Client: Which surface of Cmr5, the CRISPR type III-B/RAMP module-associated protein from Pseudomonadota, does this 66-residue minibinder cover?

Target: MSKPTLEQQRAQDAWSRCGDYTKEDVNIVKGLPALIMNSGLMQVLAFCHGKKGANEKVAQHLRAWLAKRFEGTARAVDFEPFMQALLNAKPADYQAITAEAFAWLRWMRQMAPARNADKGG

Starting binder: SLTIEELERLKDEALEKADETFDAWVDALENGDPDAEEYKQAYERFWQAAQNYQRRIEALEAAESQ

Backbone model:
């Protein structure tokens, strides 16, 4: 089997993560891009962690994807070590991680509401 | 004045446009499209419009509970 493309990997991760998303989880993930654009990735991850609950659930999924994609820079999924990795990242690496967050969130914004709608049925 | 139902439809339309422009923005970033900033600003406008409709819905719902 040939190696999946990056877009296939993003889509596959989003599909598997959002399978049990509630309406609250869907609303949170749809709002993340605007928050990141306005406040930056680190501030949004800290906000979600402090809010706990569904905010932290969605933020953990984002950290998990980024940790998989950037093992050399941000290997850990847990909040504190992930934040330390971002604090220590070179500006170019931080920008690349932020861009990847948007690329993953593009798939989450489409898949999460679609899978949630199927559950009501 | 607009009803809650009409505001919900306007919110959903704005969210659909926000999704379309966000997709365009991510594609533009990855392809080095010089119009990337234009797509980002369009997304921000549509997203903000949707949030404004939501606030108006909430205000009407609060008034109905009184």
């Amino acid at each position: 089997m040939s190696k999946p493309t990056l877009e296939q990997q993003r889509a596959q991760d989003a599909w598997s993560r959002c399978g049990d998303y509630t309406k609250e989880d869907v609303n949170i993930v749809k709002g993340l891009p605007a928050l990141i654009m306005n406040s930056g990735l680190m501030q949004v991850l800290a906000f979600c962690h402090g809010k706990k609950g569904a905010n932290e659930k969605v933020a953990q999924h984002l950290r998990a994807w980024l940790a998989k994609r950037f093992e050399g820079t941000a290997r850990a999924v847990d909040f504190e070590p992930f934040m330390q990795a971002l604090l220590n990242a070179k500006p170019a690496d931080y920008q690349a991680i932020t861009a990847e967050a948007f690329a993953w969130l593009r798939w989450m914004r489409q898949m999460a509401p679609a899978r949630n709608a199927d559950k009501g049925g | 004045s607009l009803t809650i139902e009409e505001l919900e439809r306007l919110k959903d339309e704005a969210l659909e446009k926000a999704d379309e422009t966000f997709d365009a923005w991510v594609d533009a970033l990855e392809n080095g499209d010089p119009d990337a900033e234009e797509y980002k600003q369009a997304y921000e406008r549509f997203w903000q419009a949707a949030q404004n409709y939501q606030r108006r819905i909430e205000a009407l719902e609060a008034a109905e509970s009184q």

Consultant: Its two helices cover a helical face where the target's P33, A34, M37, F102 and A103 form a nonpolar patch, accompanied by the positively charged R10, K30, R106 and R109. All structures and binding effects described here are computed predictions, not laboratory measurements. Each variant is compared with its parent, the best design so far.

Client: What about E to Y at position 30, in binder helix 1? The glutamate forms a salt bridge with target R10 but lies near the negative E7.

Consultant: That is predicted to be damaging, so the parent stays. The tyrosine cannot be placed reliably, leaving the cause unclear.

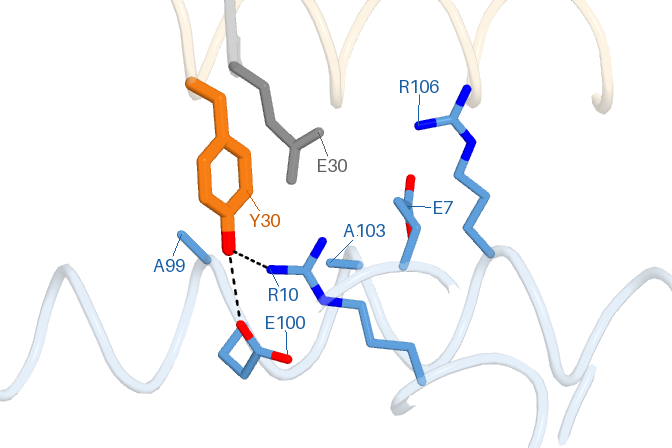
E to Y at position 30, with the old side chain gray, the new one orange and target residues, including E7 and R10, blue. These views use one predicted model apiece and draw its polar contacts as dashes; only those that persist from model to model count as bonds in the text.

Client: And Y to F at position 43, in helix 2? The tyrosine touches target A34 and M37 and hydrogen-bonds to the A34 backbone.

Consultant: This swap is predicted to be advantageous and is kept. Phenylalanine loses the hydrogen bond but rests against target P33, A34 and M37. This nonpolar spot probably suits a ring without a hydroxyl, which is costly to take out of water.

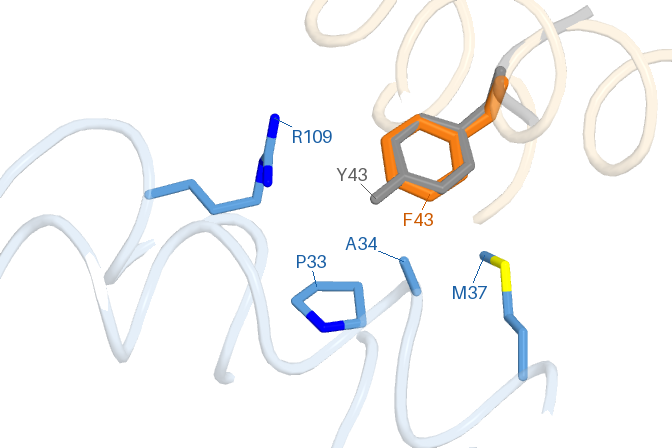
Y to F at position 43, beside target P33, A34 and M37.

Client: Binder E44, in helix 2, leans on target M37. What does E to K at position 44 do?

Consultant: The prediction is advantageous, and K44 joins the parent. It keeps the M37 contact and hydrogen-bonds to target N38, suggesting that both its hydrocarbon stem and its amine are useful.

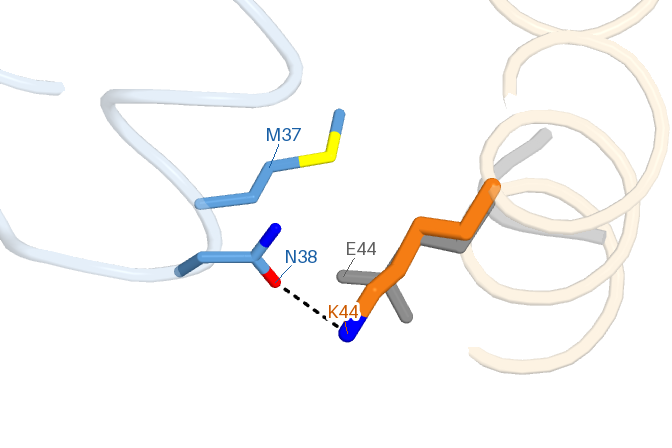
E to K at position 44, beside target M37 and N38.

Client: How about F to W at position 22, in helix 1? That ring nestles among target P33, M37, F102, R106 and R109.

Consultant: It is predicted to be severely damaging, so F22 stays. Tryptophan has no dependable modelled placement; it may be too bulky for this enclosed site.

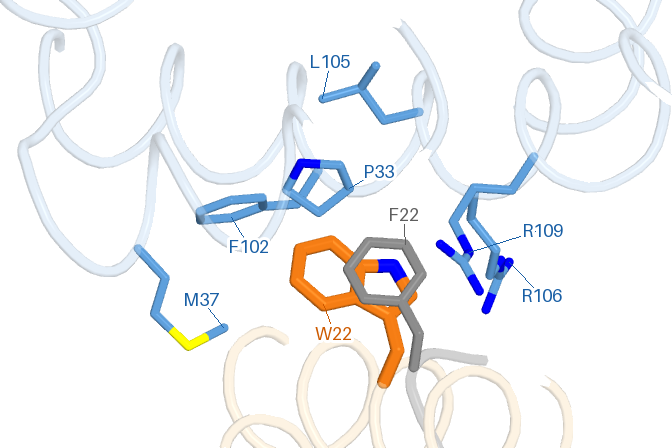
F to W at position 22, amid target P33, M37, F102 and R106.

Client: Binder L15, in helix 1, only grazes target K30. What of L to E at position 15?

Consultant: The swap is predicted to be advantageous and carries forward. Glutamate forms a salt bridge with K30, apparently turning a marginal contact into a useful charge pair.

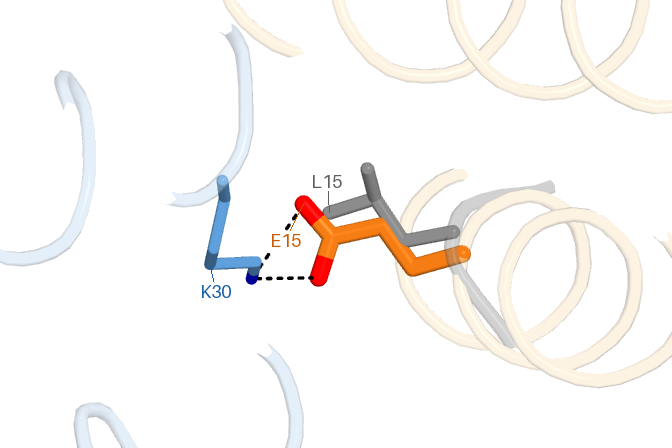
L to E at position 15, beside target K30.

Client: In this parent, binder F43 touches target P33, A34, M37 and also R109. What about F to Y at position 43?

Consultant: Going back is predicted to be damaging, and F43 remains. Tyrosine keeps the nonpolar neighbors but loses R109, and again the hydroxyl seems a liability.

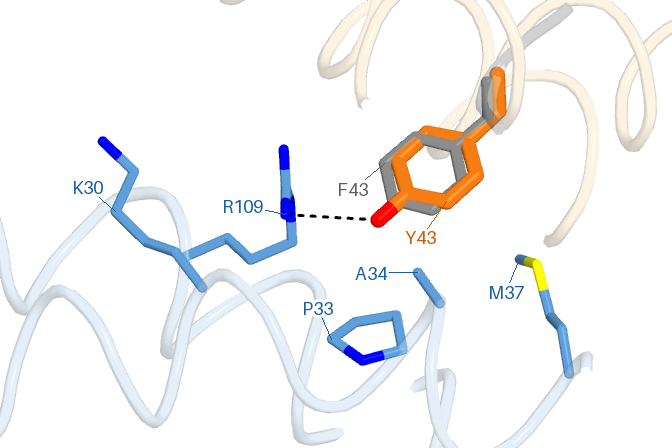
F to Y at position 43, near target P33, A34, M37 and R109.

Client: And E to Q at position 15, where the glutamate pairs with target K30?

Consultant: That variant is dropped, as it is predicted to be damaging. Glutamine only brushes K30. Since it is close to glutamate in size, the missing charge is the likely cause.

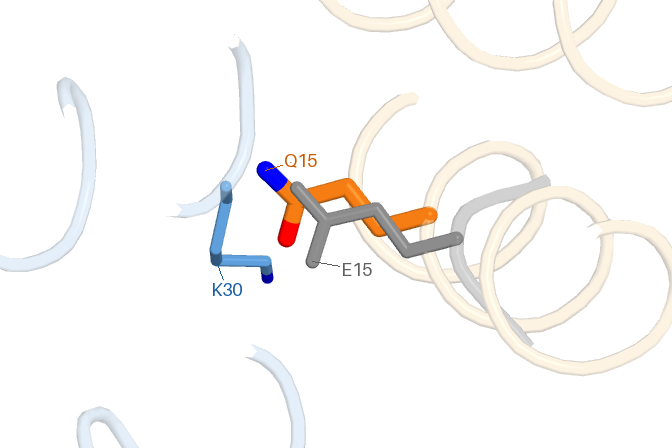
E to Q at position 15, beside target K30.

Client: What about F to L at position 43, replacing the ring against target P33, A34, M37 and R109?

Consultant: It is predicted to be highly damaging, so the parent stands. Leucine scarcely reaches M37. Binder W47 shifts from target K30 toward P33 and M37, while binder F22 loses M37 and K44 loses its bond to N38. An underfilled site seems to unsettle its neighbors.

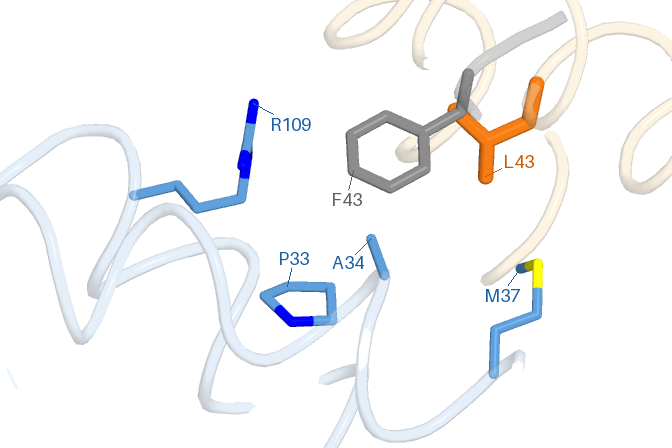
F to L at position 43, near target P33, A34, M37 and R109.

Client: How does E to F at position 15 fare, given that glutamate's salt bridge to target K30?

Consultant: The predicted effect is damaging, and E15 stays. The ring makes only glancing contact with K30, so nonpolar bulk appears no substitute for charge.

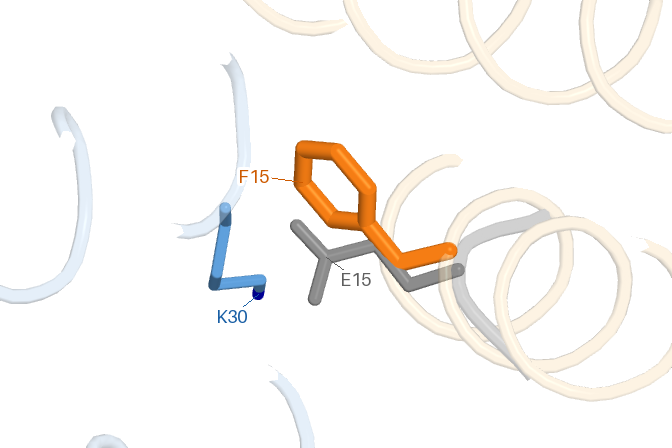
E to F at position 15, beside target K30.

Client: And F to K at position 22, where the ring meets target P33, M37, F102, R106 and R109?

Consultant: Lysine is predicted to be severely damaging and is not kept. Its placement is uncertain, but it would plausibly sacrifice ring packing and bring positive charge near the arginines.

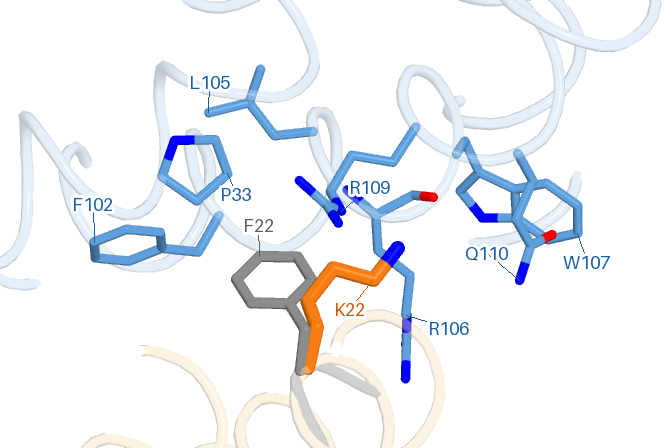
F to K at position 22, overlaid on the parent's pose, near target F102, R106 and R109.

Client: Binder D19, in helix 1, has a salt bridge with target R109. What about D to T at position 19?

Consultant: That is predicted to be tolerated, with no clear change, so the parent keeps D19. Threonine hydrogen-bonds to R109, which may make up for the lost charge pair.

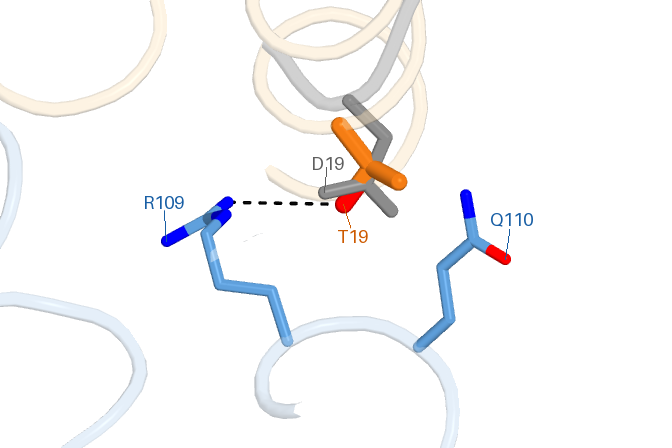
D to T at position 19, beside target R109 and Q110.

Client: What happens with F to I at position 43, where the ring lies against target P33, A34, M37 and R109?

Consultant: The swap is predicted to be very damaging and is discarded. Isoleucine retains only M37, binder F22 loses target R109, and binder K44 loses its bond to N38. A short, branched chain probably cannot span the ring's patch.

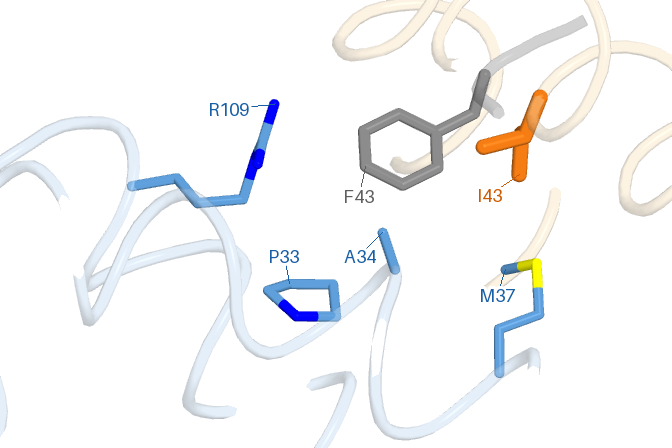
F to I at position 43, near target P33, A34, M37 and R109.

Client: Binder W25, in helix 1, rests on target M37 and F102. What of W to F at position 25?

Consultant: This is predicted to be advantageous and gives the new parent. Phenylalanine keeps those partners, while binder F22 gains target L105 and binder L29 gains target A99. The smaller ring may let the helix settle closer.

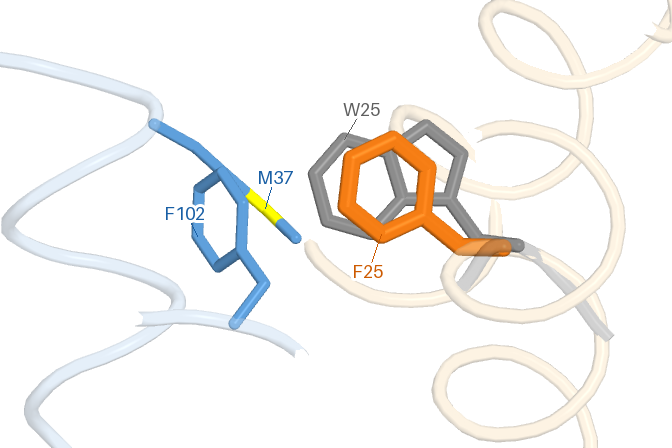
W to F at position 25, beside target M37 and F102.

Client: And F to P at position 43, exchanging the ring that contacts target P33, A34, M37 and R109?

Consultant: Proline is predicted to be severely damaging, so F43 stays. It just skims M37; binder F22 loses target L105, and binder W47 moves off K30 and G31. Besides removing the ring, proline probably distorts helix 2.

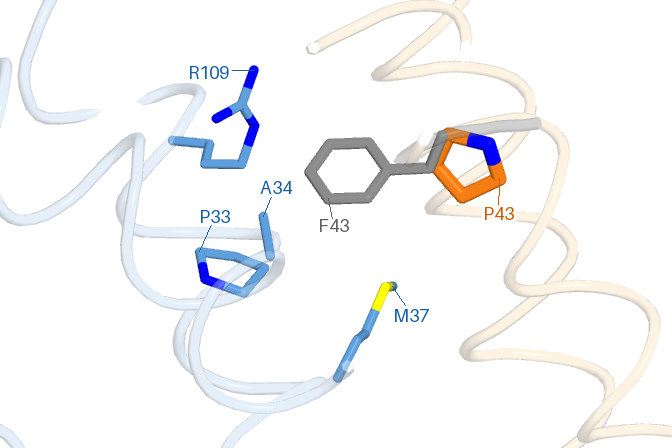
F to P at position 43, near target P33, A34, M37 and R109.

Client: What about F to R at position 25, whose ring sits against target M37 and F102?

Consultant: The prediction is strongly damaging, leaving the parent unchanged. Arginine hardly meets M37, and binder L29 loses target A99. A charged group seems ill suited to this nonpolar surface.

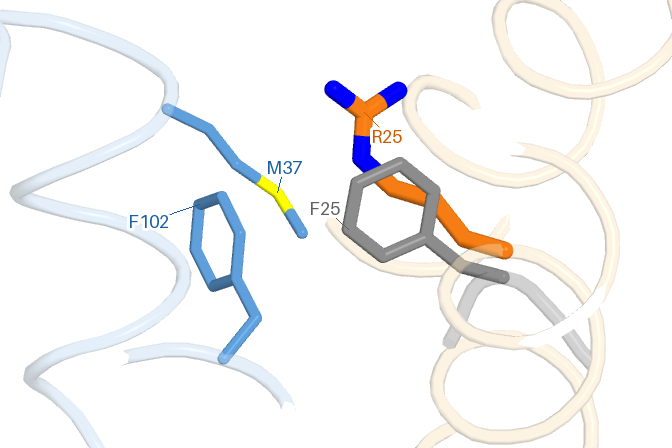
F to R at position 25, beside target M37 and F102.

Client: Binder E30 still pairs with target R10, close to E7. How about E to L at position 30?

Consultant: It is predicted to be tolerated, about level with the parent, which retains E30. Leucine touches target A103, and binder L29 gains target F102. New packing and relief from E7 may offset the lost salt bridge, a trade tyrosine apparently cannot make.

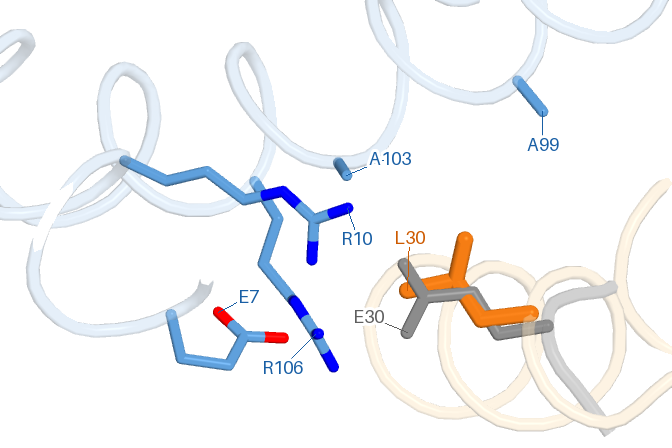
E to L at position 30, near target E7, R10 and A103.

Client: And F to E at position 43, in place of the ring touching target P33, A34, M37 and R109?

Consultant: That is predicted to be highly damaging and is not kept. Glutamate retains M37 and forms a salt bridge with R109, but loses P33 and A34. The charge pair seemingly cannot repay the lost nonpolar contact.

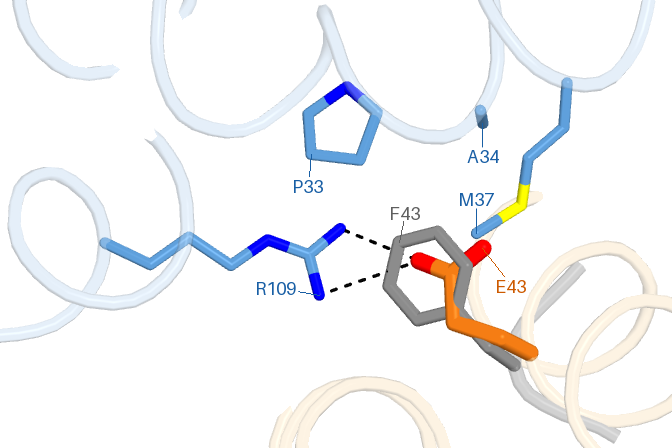
F to E at position 43, near target P33, A34, M37 and R109.

Client: Which design ranks best overall?

Consultant: The one combining L to E at position 15, W to F at position 25, Y to F at position 43 and E to K at position 44. It is predicted to be far better than the start, with a confidently modelled interface.

Its sequence: SLTIEELERLKDEAEEKADETFDAFVDALENGDPDAEEYKQAFKRFWQAAQNYQRRIEALEAAESQ

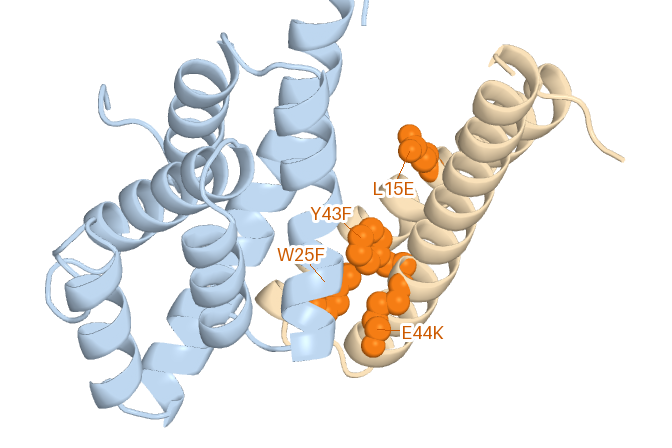
The whole final complex, with the target pale blue, the binder pale orange and side chains that differ from the start as orange spheres.

Client: So what does this target want from a binder?

Consultant: The predictions favor phenylalanines at binder positions 22, 25 and 43, covering the patch around target P33, M37 and F102. Binder V26, L29, K40 and W47 extend the packing, though no variant tests them.

Around that core, they favor glutamate at 15 for target K30 and lysine at 44 for target N38. Binder D23 and D27, also untested, pair with target R106. Position 19 accepts aspartate or threonine, and position 30 glutamate or leucine.

They argue against uncharged residues at 15, tyrosine at 30 or 43, tryptophan at 22 or 25, aliphatic residues or proline at 43, and charged side chains in place of the core phenylalanines, even where a salt bridge can form.